The target was TM_1254, a phosphorylated carbohydrates phosphatase from Eubacteriales, for which the sequence used may represent a single domain. Its binding site combined a helical surface with neighbouring loops, and the binder was a helical miniprotein of 68 residues.

Target sequence: MQNFKGAIFDMDGTLLDSMPVWKRLTQRYLAQFDVHITDADYAVCEGFSQPQVAEYFLKRYPNLPLTRQQMLDGMDEMITSRYESIAKPKDGVLDFLESLRARGVKMAIATLTARRHAEKALIDRDMMKYFEFMLTIEDVGVPKYEPDIYLEAAKRLGLTAGECMVFEDAPYAGVTAKKAGFALCGMAEPAYAEGEDTLRQVSDMFVEHSFAELAGKL

Starting binder sequence: SPAERMRQRLIADLEALIRRYEAQGELSELEKGEYYVARRFLDQLREAAELDPAVIAAVQTLLMVMYD

Predicted structure:
């Protein structure tokens, strides 16, 4: 089962313990304007790019005293600050990446995070060296409800979907990857606790706490 | 039941939205997001044996933002 030739990794919540950077980010930003985002707003925006999030909330709360660009810049400053202070590699991930590298598995990143944040986060943690390339939402133009980012990653690795394993913590994204013919390793992530059962059900492998759990199984 | 009438109305509204966007050709950035999330919600409403109130609230919020 474990003869995949390529590995395609989500970044936040999968490679990095960085979901707190994103959790309630928009609420943290919009609170300064006395706007309080509902759970329904968060559910609508699940999987949106940051430009889509900004446009949604400006339409949703038309009295916000912000241009689209001002909102994007302000959230970007918050993201930058929080990555520097809190994001760290998931437990056991560095040893796991080294084991895949030693076996000649080709690796890529598929993330909804903007390139400048994602690249800096991985470079600062000496993790970028493991990956042939990174694809972001900016490169493919569609959210992870469509398989495009995973299929493009496989294509650039020179592999078919069936030759690759996707590593994901987001249930909706894991479902997308599985439906597109990828093997799936799901990751437990507190930010996605409500959808964890769905992710487990579609996963070929599941990590509860540490990538060390995969040792000897792949 | 009132819940089932609500489900069917939300399904119809999501179907209409999806058809409009599919016929439109070019979608704005927000419209792309709305299109994909509308498809996800439609599947959830059709497939669930019992509706999650959180899903209903999310669908109602999407449709409200879209039509206002």
């Amino acid at each position: 089962m474990q003869n995949f030739k390529g590995a395609i990794f989500d970044m936040d919540g999968t490679l990095l313990d960085s979901m707190p950077v994103w959790k309630r980010l928009t609420q943290r930003y919009l609170a300064q304007f006395d706007v309080h985002i509902t759970d329904a707003d968060y559910a609508v925006c699940e999987g949106f790019s940051q430009p889509q999030v900004a446009e949604y909330f400006l339409k949703r709360y038309p009295n916000l005293p912000l241009t689209r660009q001002q909102m994007l810049d302000g959230m970007d400053e918050m993201i930058t600050s929080r990555y520097e202070s809190i994001a760290k590699p998931k437990d056991g991930v560095l040893d796991f990446l080294e084991s895949l590298r030693a076996r000649g598995v080709k690796m890529a990143i598929a993330t909804l995070t903007a390139r400048r944040h994602a690249e800096k986060a991985l470079i600062d943690r000496d993790m970028m060296k493991y990956f042939e390339f990174m694809l972001t939402i900016e490169d493919v133009g569609v959210p992870k409800y469509e398989p495009d980012i995973y299929l493009e990653a496989a294509k650039r690795l020179g592999l078919t979907a069936g030759e690759c394993m996707v590593f994901e913590d987001a249930p909706y994204a894991g479902v997308t990857a599985k439906k597109a013919g990828f093997a799936l390793c799901g990751m437990a992530e507190p930010a996605y606790a409500e959808g964890e059962d769905t992710l487990r059900q579609v996963s070929d492998m599941f990590v509860e706490h540490s990538f060390a759990e995969l040792a000897g199984k792949l | 039941s009132p819940a089932e009438r609500m489900r069917q109305r939300l399904i119809a509204d999501l179907e209409a939205l999806i058809r409009r966007y599919e016929a439109q050709g070019e979608l704005s950035e927000l419209e792309k997001g709305e299109y994909y999330v509308a498809r996800r919600f439609l599947d959830q409403l059709r497939e669930a044996a019992e509706l999650d109130p959180a899903v209903i609230a999310a669908v109602q919020t999407l449709l409200m933002v879209m039509y206002d």

The helical part of the site presented target V44 and Y56 among the polar Q52, E55, K59 and R60, while target loops supplied F48 and the stretch from G141 to E146. The binder's second helix spanned both regions, and its third lay against the helical part. All structures and binding outcomes described here were computed, and none was measured. Each round applied a pair of swaps to the current lead, meaning the best binder so far, and was judged against it.

In round 1, L30→F with Y36→R amounted to a downgrade in predicted binding. On the second helix, binder L30 had rested against target E55, Y56 and K59, and binder Y36 against target V142, P143, Y145 and E146. The variant could not be placed reliably, so crowding by the phenylalanine and loss of the tyrosine ring remained only possible explanations.

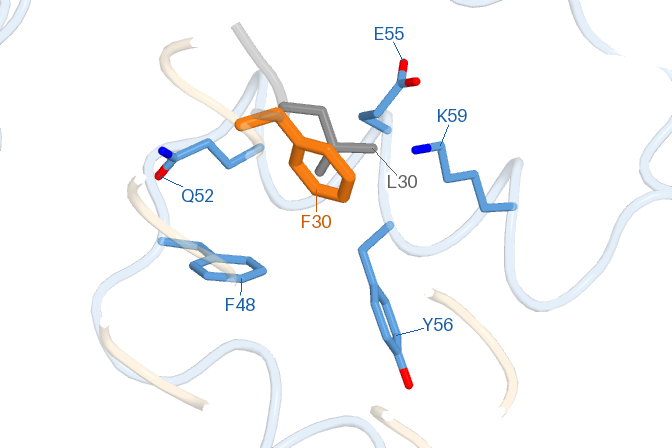
The L30→F swap near target F48, Q52, E55, Y56 and K59, with the old side chain in gray, the new one in orange and target residues in blue. Only one of the repeated predictions is pictured each time, with dashes for its possible hydrogen bonds; the discussion ignores those that don't recur across predictions.

Round 2, K32→T with Y36→M, could be called a loss for modelled binding. Binder position 32 only grazed target Q52 with either side chain. Methionine at binder position 36 retained target Y145 but gave up V142, P143 and E146, suggesting that a flexible chain covered this loop less well than a broad ring. A new hydrogen bond from binder E29 to target S49 evidently did not compensate.

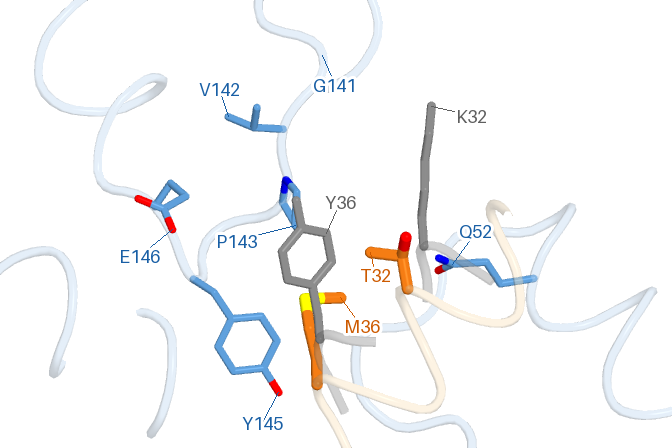
Y36→M and K32→T, shown with target Q52, G141, V142, P143, Y145 and E146.

Round 3 concerned G33→I and V37→T, which together hurt predicted binding. In the second helix, binder G33 had lain just within reach of target F48 and Q52, while binder V37 had met target V44 and F48. No dependable arrangement emerged for the variant. Added bulk in a close approach, or a hydroxyl beside nonpolar groups, may have been responsible.

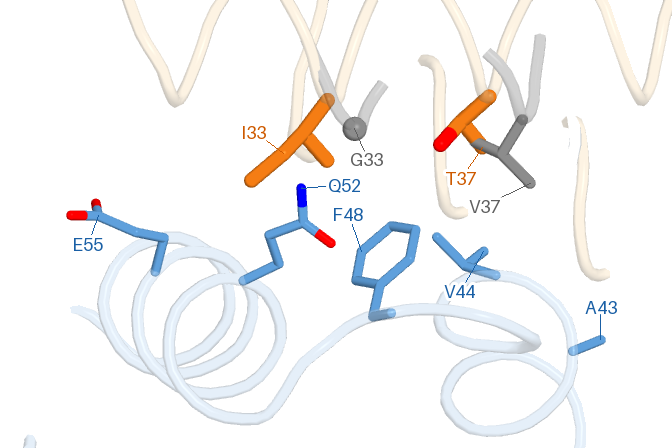
V37→T and G33→I, shown with target A43, V44, F48, Q52 and E55.

Following G33→T and V65→E in round 4, computed binding was greatly reduced. Binder V65, on the third helix, had nestled against target Y56, K59 and R60, with a backbone hydrogen bond to K59. The variant's placement was uncertain, but the valine may have suited the hydrocarbon stems of those basic residues better than glutamate suited their charges. The lost glycine could also have contributed.

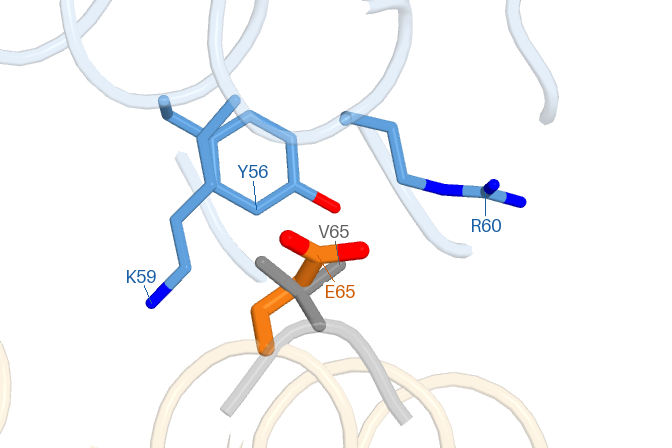
V65→E beside target Y56, K59 and R60.

The round 5 pair, L62→R and V65→Y, represented a large downgrade in expected binding. Binder L62 had contacted target V44, and binder V65 the patch around target Y56. Although no trustworthy complex was obtained, a charge at the first position and a large ring at the second plausibly disturbed the third helix's compact nonpolar face.

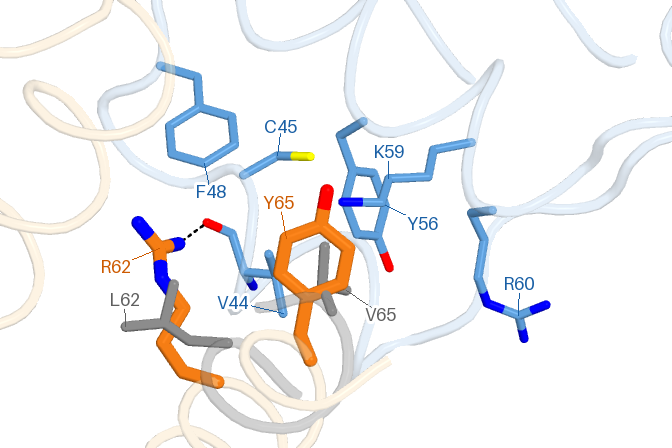
V65→Y and L62→R among target V44, C45, F48, Y56, K59 and R60.

In round 6, E29→N with L62→N counted as a heavy loss for predicted binding. Binder E29 had leaned on target Q52 and formed a backbone hydrogen bond with it, and binder L62 had covered target V44. The new contacts could not be established. Asparagine, like arginine before it, may have been too polar a partner for that valine.

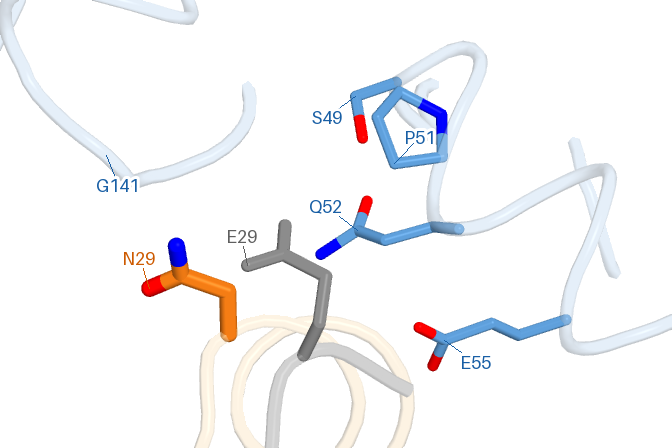
E29→N laid onto the earlier design's pose, with target S49, P51, Q52, E55 and G141.

Round 7 turned to E29→T and R40→H, which helped predicted binding and were both carried into the current lead. Binder T29 kept the packing and backbone hydrogen bond with target Q52 and also reached target P51 and E55. Binder H40 still lay against target Y145, but lacked the arginine's salt bridge to target E46 and hydrogen bonds to Y145 and the A43 backbone. Elsewhere, binder L30 gained target F48, while binder V37 lost target V44. Shorter side chains may have seated the second helix more favourably, though neither swap could be credited alone.

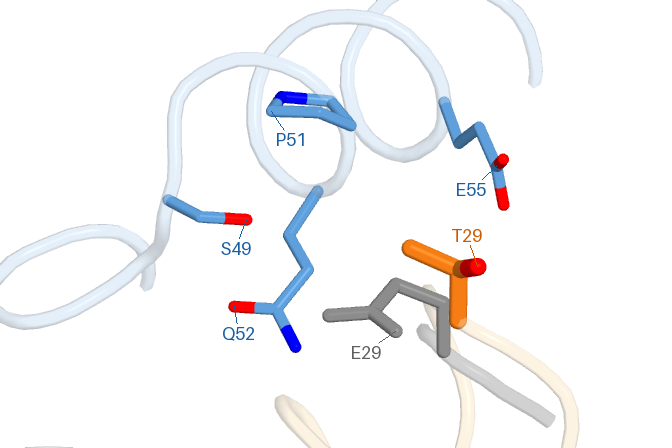
E29→T beside target S49, P51, Q52 and E55.

After Q24→K and T61→L in round 8, modelled binding was reduced. Binder position 24, on the first helix, had no lasting contact before or after. On the third helix, binder T61 had touched target A40 and V44, whereas leucine kept A40 and exchanged V44 for target D41 and R60. The longer nonpolar chain may have been poorly matched to these charged neighbours.

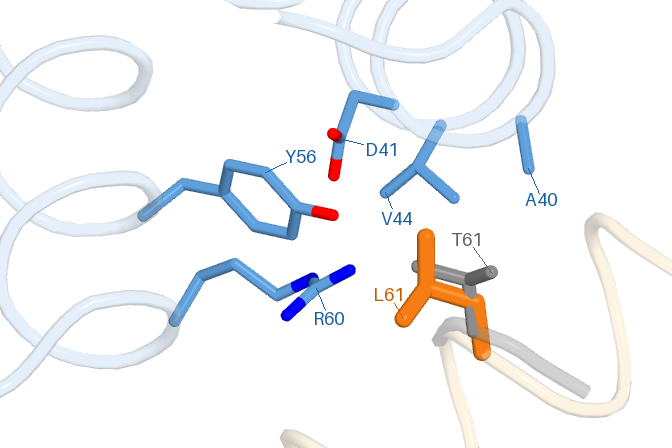
T61→L among target A40, D41, V44, Y56 and R60.

In round 9, R39→M with A57→V was best read as a downgrade in computed binding. Binder R39 had formed a salt bridge with target E146, which the uncharged methionine merely brushed. Binder position 57 stayed at the fringe of target A40, leaving the lost charge pair as the likelier cause.

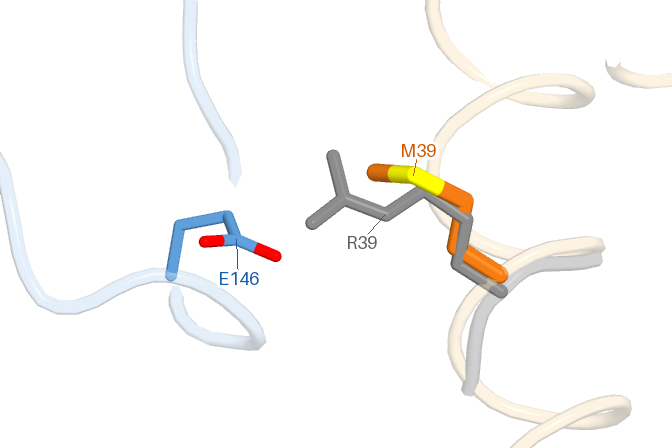
R39→M beside target E146.

Round 10, H40→R with A58→S, qualified as a loss for predicted binding. The restored arginine regained its salt bridge to target E46 and hydrogen bonds around target A43 and Y145, while binder position 58 remained marginal to target A40, A43 and V44. Binder Y36 and V37 recovered target Y145 and V44, respectively, but binder L30 lost target F48. Together with round 7, this suggested that the seating of the helix mattered more than the arginine's polar network.

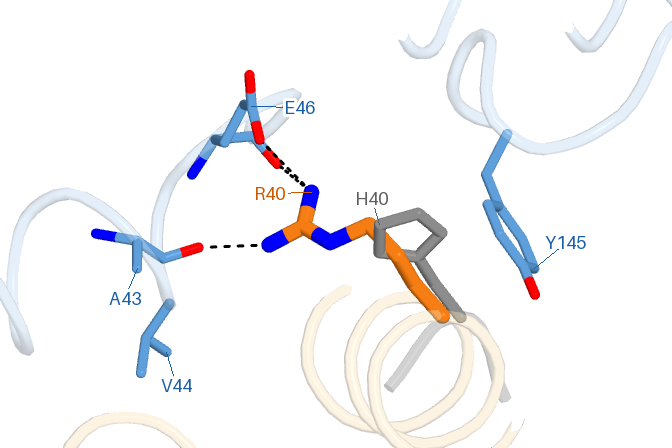
H40→R with target A43, V44, E46 and Y145.

Round 11 brought together G33→I and T61→L, which severely hurt modelled binding. Unlike glycine, binder I33 pressed against target F48, Q52 and I137. Binder T29 lost target P51 and Q52, with binder L30 taking over the packing and backbone hydrogen bond at Q52. Binder L61 again left target V44 for R60. Since the leucine had accompanied a smaller decline in round 8, bulk at position 33 probably added harm by displacing the second helix.

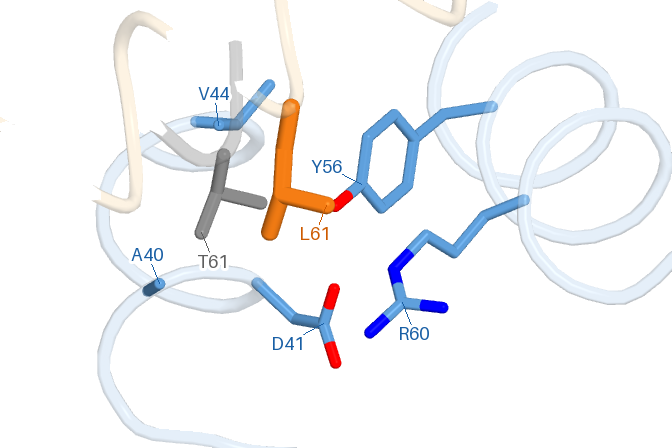
T61→L, shown with target A40, D41, V44, Y56 and R60.

Following T29→R and T61→Y in round 12, expected binding fell sharply. Binder T29 had fitted against target P51, Q52 and E55, and binder T61 against target A40 and V44. The prediction settled on no credible complex, perhaps because one or both sites could not accommodate a much larger residue.

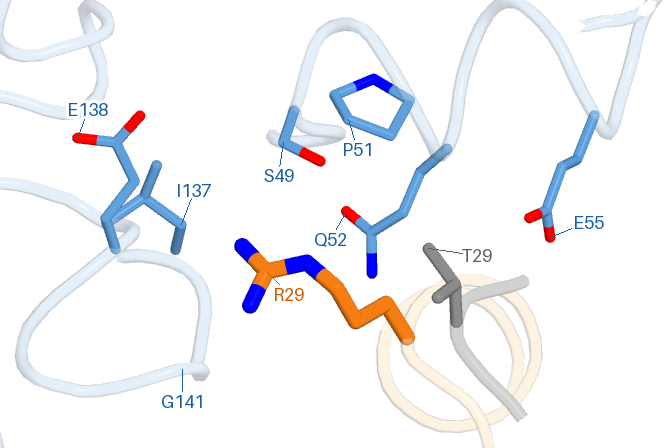
T29→R with target S49, P51, Q52, E55, I137, E138 and G141.

In round 13, K32→R with V37→A amounted to an upgrade in predicted binding, and both swaps entered the current lead. The lysine had only skimmed target Q52 and G141, whereas binder R32 formed a hydrogen bond to the G141 backbone, a role suited to its long reach and guanidinium group. Binder A37 gave up the valine's packing on target F48, retaining light contact with target V44, F48 and Y145. The gain may have reflected the new bond, a less crowded interface, or both.

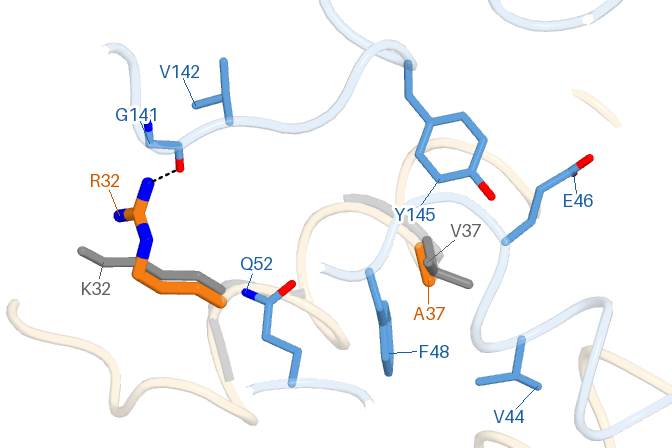
V37→A and K32→R with target V44, F48, Q52, G141 and Y145.

Round 14, M66→A with D68→Q, could be called a win for computed binding, and the current lead took on both swaps. Near the binder's C terminus, both positions only brushed target K59 before and after, with Q68 also grazing target R60. These contacts did not explain the result, particularly as a negative charge was removed near basic residues. Binder M64 did regain packing against target R60, hinting at an indirect effect on the third helix.

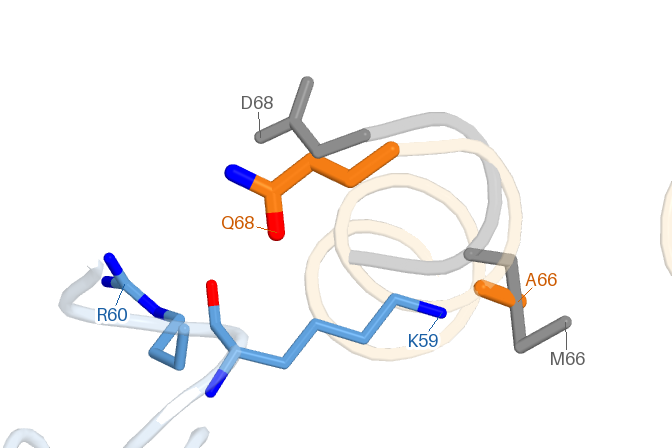
D68→Q and M66→A beside target K59 and R60.

Round 15 concerned F41→S and A66→E, which badly hurt predicted binding. Binder F41 had covered target V44 from the second helix, and binder A66 had lain near target K59, but neither replacement held a stable contact. Binder M64 also lost target R60 and binder V65 lost target Y56, although binder A57 gained target A40. Removing the ring probably weakened the hydrophobic cluster around target V44, with the glutamate's share unresolved.

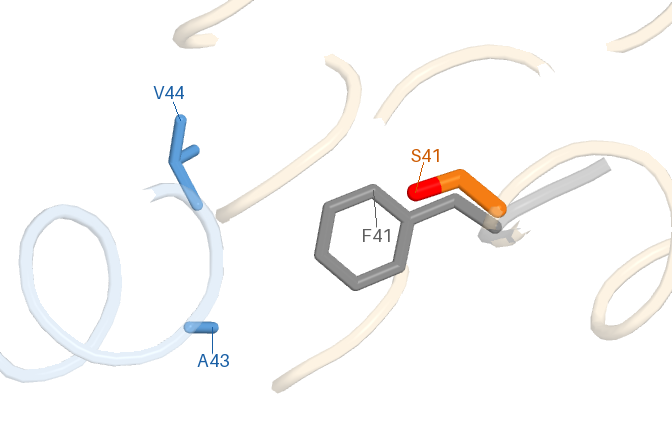
F41→S beside target A43 and V44.

After T61→F and L62→F in round 16, modelled binding was much reduced. Both rings preserved contact with target V44, and binder F61 added target A40 and R60. However, binder F41, M64 and V65 lost their packing on target V44, R60 and K59, respectively. The larger side chains appeared to claim space at their neighbours' expense.

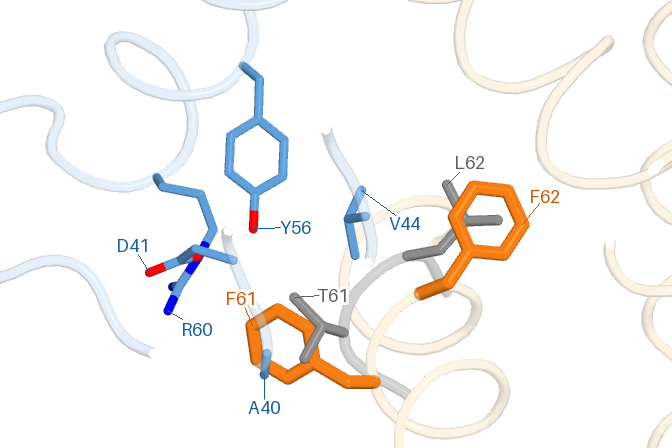
T61→F and L62→F among target A40, D41, V44, Y56 and R60.

The best design overall was the lead from round 14, whose predicted binding ranked far above that of the starting binder. It carried E29→T, K32→R, V37→A, R40→H, M66→A and D68→Q, and its interface was modelled with confidence.

Final binder sequence: SPAERMRQRLIADLEALIRRYEAQGELSTLERGEYYAARHFLDQLREAAELDPAVIAAVQTLLMVAYQ

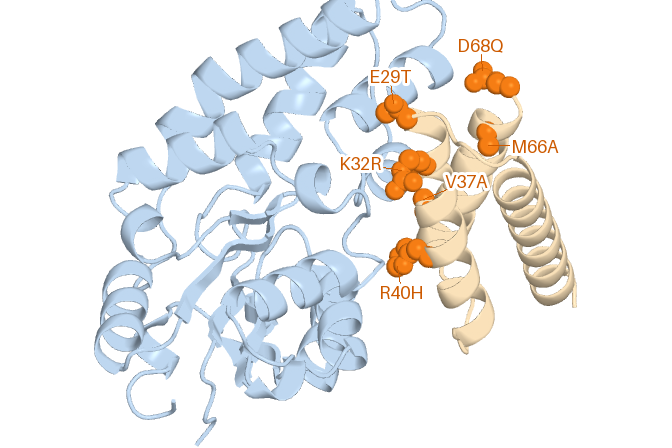
The whole final complex, with the target in pale blue, the binder in pale orange and side chains that differ from the start as orange spheres.

Because the swaps came in pairs, preferences at single positions remained inferences. The predictions favoured a closely fitted, largely nonpolar centre, with binder F41, T61 and L62 around target V44, and the aliphatic binder L30 and V65 against target Y56 and K59. Beside it, binder M64 met target R60, and a compact T29 fitted target P51, Q52 and E55. Along the target loop, they favoured rings at binder Y36 and H40, and arginines at binder positions 32 and 39 to engage the target's G141 backbone and E146. Binder E34 and E47, never varied, formed salt bridges to target K59 and K179.

Small residues were preferred at binder positions 33 and 37. The changes to avoid, on these predictions, were added bulk at binder positions 33 and 61, polar or aromatic replacements at 62 and 65, loss of the rings at 36 and 41, and removal of the charge at 39.